Q: What is the target?

A: It is a DUF1330 domain-containing protein from Burkholderia anthina, or possibly one domain of it. The binder is a 119-residue nanobody. All structures here are computed, and every gain or loss in binding is a prediction, not a measurement.

Q: These are the starting sequences, numbered sequentially along each chain instead of by an antibody scheme.

Target: MSAYVIAIRECTKSQPDLERYWANVRKSFDGRSCKIVARHGSVEAVEGAQPESVIILEFPTMEEAQDWYRSPLYQEVLQYRLAGATYRVLIAEGLEIPIQGATLP

Starting nanobody: QVQLQESGGGLVQAGGSLRLSCAASGSISDMHRNGWYRQAPGKLRELVAAIFSDGIEVYADSVKGRFTISRDNAKNTVYLQMNSLKAEDTAVYYCNAMENEEVDTEAYWGQGTQVTVSS

In silico complex, binder last:
């Protein structure tokens, strides 16, 4: 089943630290199958607080998404993301095969 | 709120061993992950090792096979066992903790402990 990493930036604390994170995080994806589903797009909080941004990444499996997050390269640059902004980051299980229009029960 | 205090740094000959300790004021069993980072003069702070709440350990390539991270929940302490030390391991070592159960994720840092490896 596919997996989605959803990174929600709530509040920037240090722009220089975020820039260091962005400049160095790309290496953590080397050799991994990952698609960017959302980045730099408009975000509307229809309920709850308005975040600054949302990034969504797609991995082929939950294990591959977890392996990326726990990788030495990502854990090294993580310090800059945490110093740079308040985030909520989660990994969500996806569907095996996309369904044209979800059927609700 | 968590406070972290490193100890165990010092001067050691190349090839020697050192064990760093990081005492926490709050329960480390509540932490998503604990880690060790290091910073040499003129360099960026880099990862050394991390240990997650489920026991998975992660190491930088430069220390894999030589260093071991562990934690003792009963003593509320995280350790870094450093073996086969090299001159390039000379740095200030920082322990780190990341809390996963709060509204805002916070990273806590110790003040650092100096490790100096003489050739």
């Amino acid at each position: 089943m596919s997996a989605y990493v959803i990174a929600i930036r709530e509040c920037t604390k240090s722009q220089p630290d975020l820039e260091r994170y962005w400049a160095n995080v790309r290496k953590s994806f080397d050799g991994r199958s990952c698609k960017i589903v959302a980045r730099h797009g408009s975000v509307e909080a229809v309920e709850g607080a308005q975040p600054e941004s949302v990034i969504i990444l797609e991995f082929p499996t939950m294990e591959e998404a977890q392996d990326w997050y726990r990788s030495p390269l990502y854990q090294e640059v993580l310090q800059y993301r945490l110093a740079g902004a308040t985030y909520r980051v989660l990994i969500a299980e996806g569907l095996e095969i996309p369904i044209q229009g979800a059927t609700l029960p | 709120q968590v406070q972290l205090q490193e100890s165990g740094g010092g001067l050691v000959q190349a090839g020697g061993s050192l064990r760093l300790s990081c005492a926490a004021s709050g329960s480390i069993s509540d932490m998503h992950r604990n880690g060790w980072y290091r910073q040499a003069p003129g360099k960026l702070r880099e990862l050394v090792a991390a240990i997650f709440s489920d026991g998975i350990e992660v190491y930088a390539d430069s220390v894999k096979g030589r260093f071991t991270i562990s934690r003792d929940n009963a003593k509320n302490t995280v350790y870094l066992q450093m073996n086969s030390l090299k001159a390039e391991d000379t740095a200030v070592y920082y322990c780190n903790a990341m809390e996963n159960e709060e509204v805002d994720t916070e990273a806590y840092w110790g003040q650092g402990t100096q490790v100096t490896v003489s050739s």

Where do they meet?

A: Mainly along the target's helical stretch from R70 to L82. The nanobody covers it with its three CDR loops and several framework residues, including Y37, R45, L47 and W109.

Q: The first step makes two mutations in the nanobody's CDR2, A50→G and F52→H. What happens?

A: A50 only grazes target Q75, while F52 rests against target R70 and Q75. Together the mutations are predicted to weaken binding greatly, and the variant has no reliable placement on the target. Histidine is smaller and more polar than phenylalanine, and glycine may loosen the backbone, but their effects cannot be separated here.

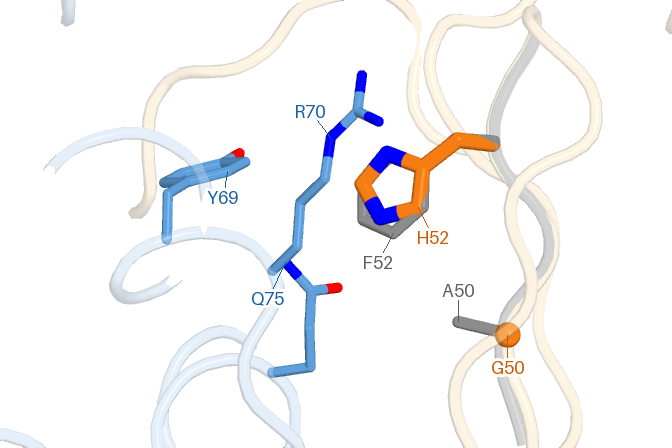
F52→H and A50→G laid onto the earlier pose near target Y69, R70 and Q75, with old side chains gray, new ones orange and target residues blue. Only one of the repeated predictions is pictured each time, with dashes for its possible hydrogen bonds; the text counts only contacts that most of the models share.

Q: What about D54→Y, in the same loop?

A: D54 forms a salt bridge with target R70. Predicted affinity decreases sharply, and the bound arrangement becomes uncertain. Tyrosine can stack against arginine, but it has no negative charge, so the lost charge pairing is a likely cause.

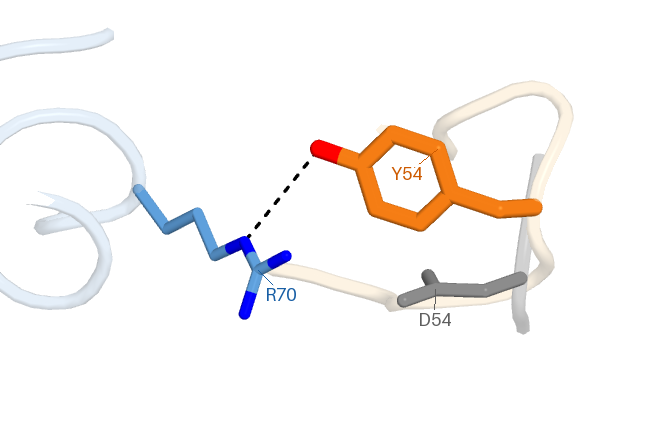
D54→Y beside target R70.

Q: And A50→G paired with F52→Y?

A: Again these replace A50, at the edge of target Q75, and the ring lying against R70 and Q75. The pair is predicted to be strongly deleterious, with no dependable docking. Tyrosine keeps the ring and adds a hydroxyl, but either mutation could be responsible. The starting sequence remains the working design.

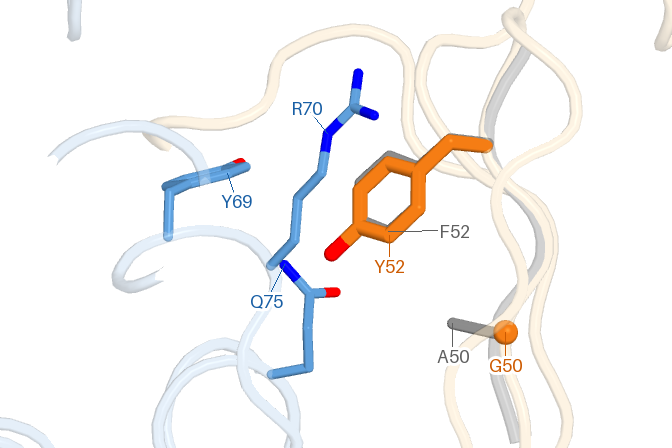
F52→Y and A50→G laid onto the earlier pose near target Y69, R70 and Q75.

Q: In CDR3, what does A107→Q do?

A: A107 makes only marginal contact with target L82. The mutation is predicted to strengthen binding and enters the working design. Q107 lies against L82 and hydrogen bonds to the backbone of target Q79, while elsewhere in the loop D104 gains a salt bridge with target K13. Glutamine seems to supply both the reach and the polar tip that alanine lacks, and it may help seat the rest of CDR3.

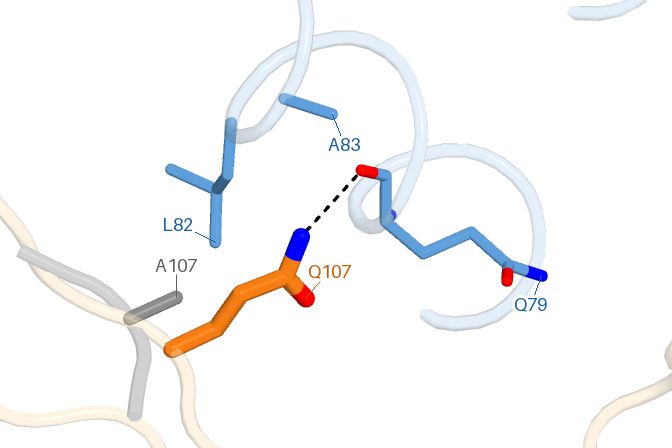
A107→Q with target Q79, L82 and A83.

Q: How does R33→E in CDR1 fare?

A: R33 hydrogen bonds to target Q75. Reversing its charge is predicted to weaken binding severely, and no trustworthy complex emerges. Arginine donates hydrogen bonds, whereas charged glutamate can only accept them, so it may be the wrong partner for Q75 as that side chain is presented.

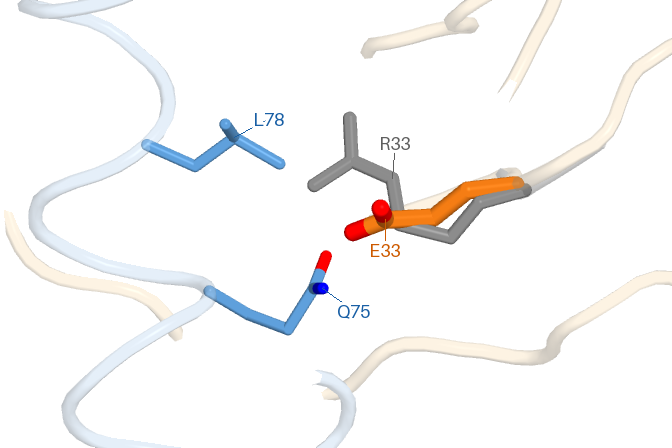
R33→E laid onto the earlier pose near target Q75 and L78.

Q: What if Q107→R is tried?

A: Q107 has its hydrogen bond to the target's Q79 backbone and its contact with L82. Predicted affinity decreases by a large margin. R107 still meets L82, but the hydrogen bond is gone. The nanobody also loses the packing of M98 against target L78, T105 against L82 and W109 against Q79, which suggests that the longer, charged side chain unsettles its neighbors.

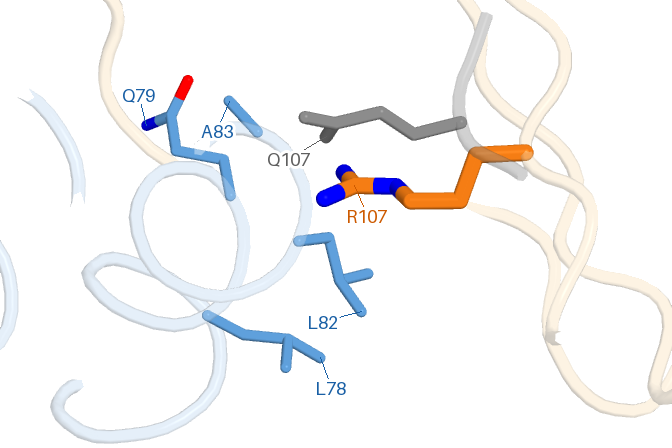
Q107→R with target L78, Q79, L82 and A83.

Q: And Q107→Y?

A: This replaces the same glutamine, with its hold on target Q79 and L82. It is predicted to be deleterious, though less so than arginine. Y107 presses against both target residues without making the backbone hydrogen bond. M98 loses contact with L82, and D104 loses both its salt bridge to K13 and its contact with target T86. Bulk apparently cannot substitute for a well-placed amide, so Q107 stays.

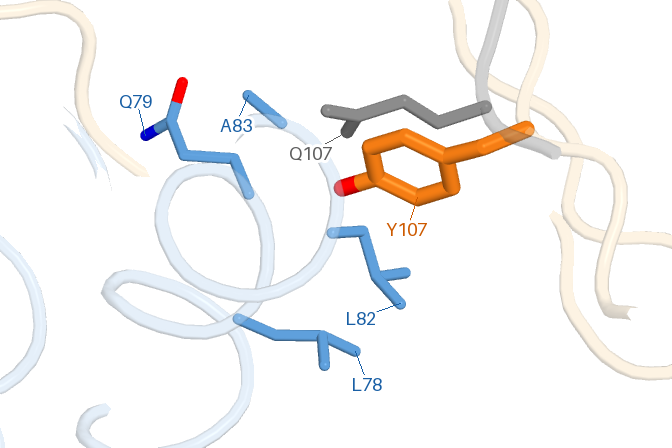
Q107→Y with target L78, Q79, L82 and A83.

Q: Back in CDR2, what comes of I56→Q?

A: I56 just brushes target R70. The mutation is predicted to be neutral and is not kept. Q56 hydrogen bonds to R70 and framework Y37 gains contact with target Q79, but the salt bridge between D104 and target K13 disappears. These changes may cancel out: a new hydrogen bond does not guarantee higher predicted affinity.

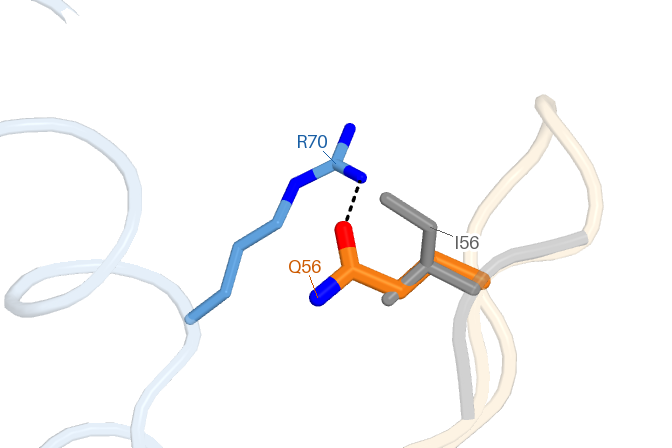
I56→Q beside target R70.

Q: What does F52→L do?

A: F52 lies against both R70 and Q75 of the target. With leucine there, predicted affinity decreases steeply. L52 reaches R70 but not Q75. Farther away, the backbone hydrogen bond from L47 to target E76 is lost, as are the M98 contact with L78 and the D104 bridge to K13. Being hydrophobic seems insufficient, and the broad, flat ring may set how the whole nanobody sits.

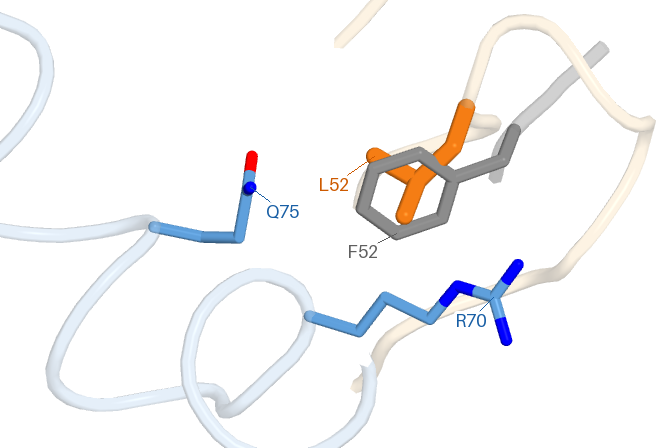
F52→L with target R70 and Q75.

Q: And F52→Y by itself?

A: The same ring against target R70 and Q75 is changed, now with A50 left in place. This is predicted to be highly deleterious, and the binding mode can no longer be assigned with confidence. So tyrosine needs no help from G50 to disrupt the modelled complex. Its hydroxyl may lack room or a polar partner in a spot that fits phenylalanine closely.

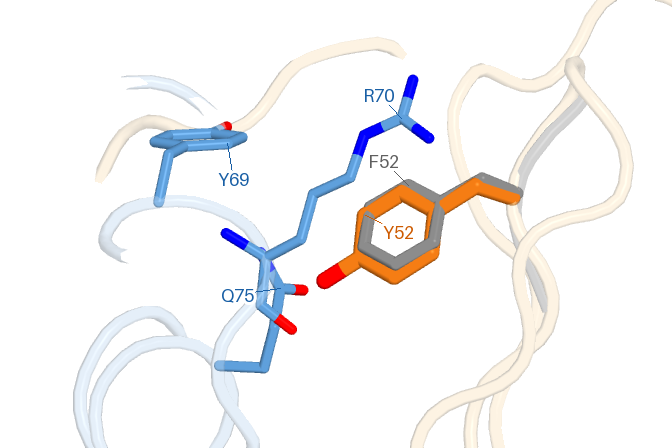
F52→Y laid onto the earlier pose near target Y69, R70 and Q75.

Q: The next step combines V103→D and Q107→A in CDR3. What is the result?

A: V103 skims target T86, and Q107 bonds to the Q79 backbone while touching L82. The combination is predicted to weaken binding greatly and yields no credible placement. Alanine gives up the glutamine's hydrogen bond, yet the starting design docks with A107 and differs from this variant only at 103. That points to the aspartate as an added problem, perhaps because it puts another negative charge into an already acidic loop.

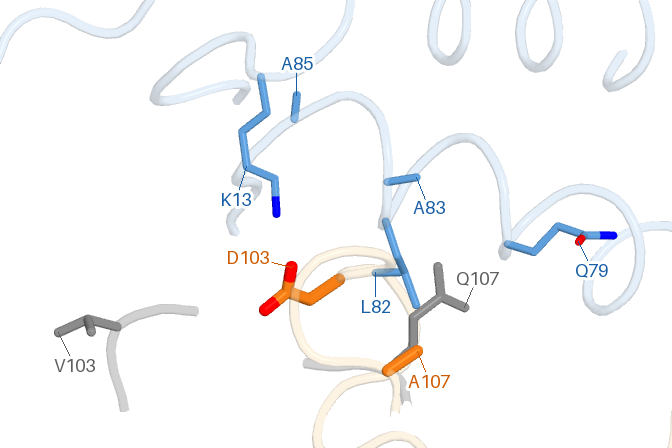
V103→D and Q107→A laid onto the earlier pose near target K13, Q79, L82, A83 and A85.

Q: What about R33→M?

A: The residue replaced is the arginine that hydrogen bonds to target Q75. A large decrease in affinity is predicted. M33 makes only glancing contact with Q75. Methionine is long and flexible too, but has no hydrogen bond donor in its side chain, so length alone probably does not serve here.

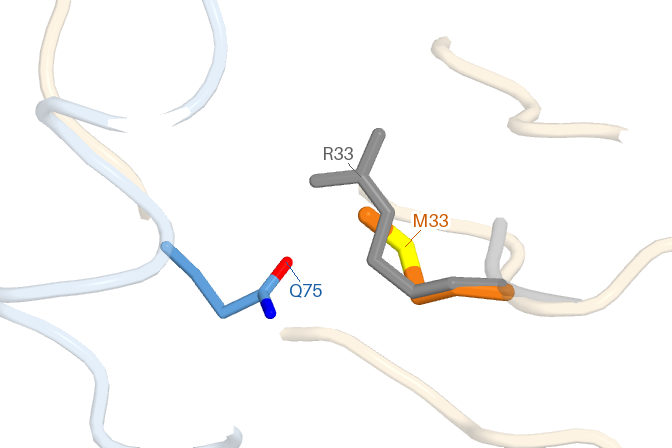
R33→M beside target Q75.

Q: How do V58→I in CDR2 and M98→L in CDR3 do together?

A: In the working design V58 contacts target R70, and M98 rests on target L78 and L82. Predicted affinity increases, and both mutations are carried forward. I58 spreads across R70, P72 and Q75, while L98 keeps L82 but no longer reaches L78. Isoleucine's extra carbon may fill space near the proline, and leucine may hold its position better than flexible methionine. Neither is tried alone, so the credit belongs to the pair.

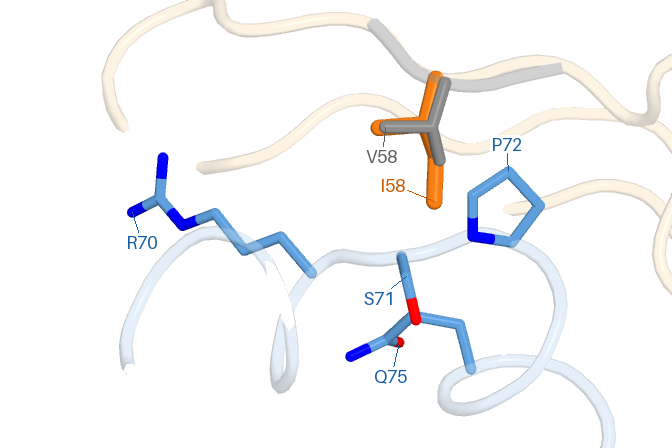
V58→I with target R70, S71, P72 and Q75.

Q: What follows from I56→L with L98→K?

A: I56 is at the fringe of target R70, and L98 sits against target L82. This pair is predicted to be strongly deleterious, leaving the nanobody's position unresolved. A charged lysine would plausibly be a poor match for the target's leucines, although the change at 56 cannot be ruled out.

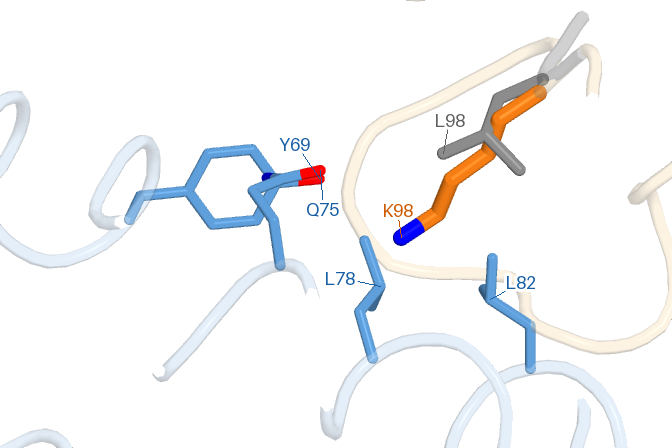
L98→K laid onto the earlier pose near target Y69, Q75, L78 and L82.

Q: What does R33→Q do?

A: R33 still holds its hydrogen bond to target Q75. Predicted affinity is essentially unchanged, so the working design keeps arginine. Q33 also hydrogen bonds to Q75. Set beside the glutamate and methionine results, this suggests that the position needs a hydrogen bond donor and can do without a positive charge.

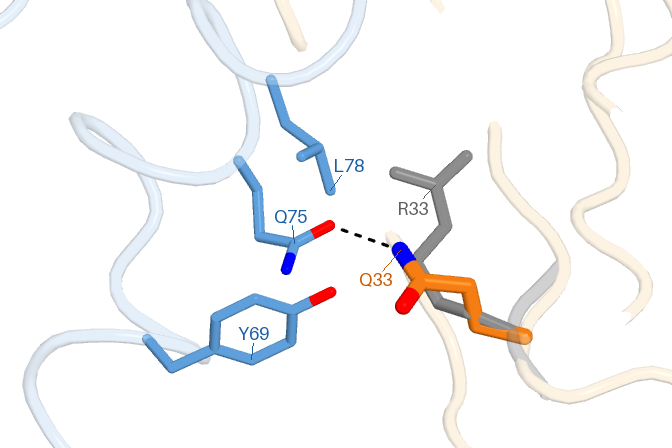
R33→Q with target Y69, Q75 and L78.

Q: And R33→Q together with V103→Y?

A: R33 bonds to target Q75, and V103 has only slight contact with target T86. The pair is predicted to be neutral and is not adopted. Q33 again keeps the hydrogen bond, and Y103 engages T86 hardly at all, like the valine. The larger side chain appears to be accommodated without finding anything useful to touch.

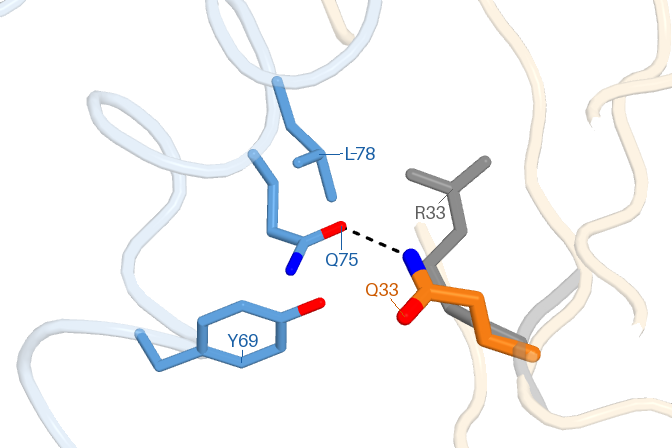
R33→Q, from the paired variant, with target Y69, Q75 and L78.

Q: Which design is best overall?

A: The one carrying A107→Q, V58→I and M98→L. It is predicted to bind far more strongly than the starting nanobody, and its interface is modelled with confidence.

Final nanobody: QVQLQESGGGLVQAGGSLRLSCAASGSISDMHRNGWYRQAPGKLRELVAAIFSDGIEIYADSVKGRFTISRDNAKNTVYLQMNSLKAEDTAVYYCNALENEEVDTEQYWGQGTQVTVSS

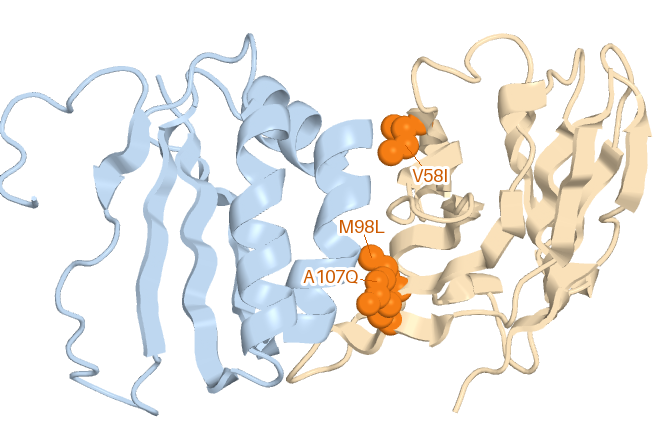
The whole final complex, with the target pale blue, the nanobody pale orange and side chains that differ from the start shown as orange spheres.

Q: So what does this target want from a binder?

A: Around target R70, P72 and Q75, the predictions favor phenylalanine at nanobody position 52, aspartate at 54 to pair with R70, and a hydrogen bond donor for Q75 at 33, either arginine or glutamine. Around target Q79 and L82, they favor glutamine at 107, which combines a bond to the backbone with side-chain packing. Isoleucine at 58 and leucine at 98 are favored as a pair, giving nonpolar contact at both ends of this stretch. D104 extends the modelled interface to target K13 and T86, and framework Y37, R45, L47 and W109 hold its middle, though none of these is varied.

The predictions argue against leucine or tyrosine at 52, tyrosine at 54, glutamate or methionine at 33, and arginine or tyrosine at 107. Aspartate at 103 is suspect, as are histidine at 52 and lysine at 98, although those two appear only alongside other mutations. Glutamine at 56 and tyrosine at 103 seem tolerated but bring no predicted gain.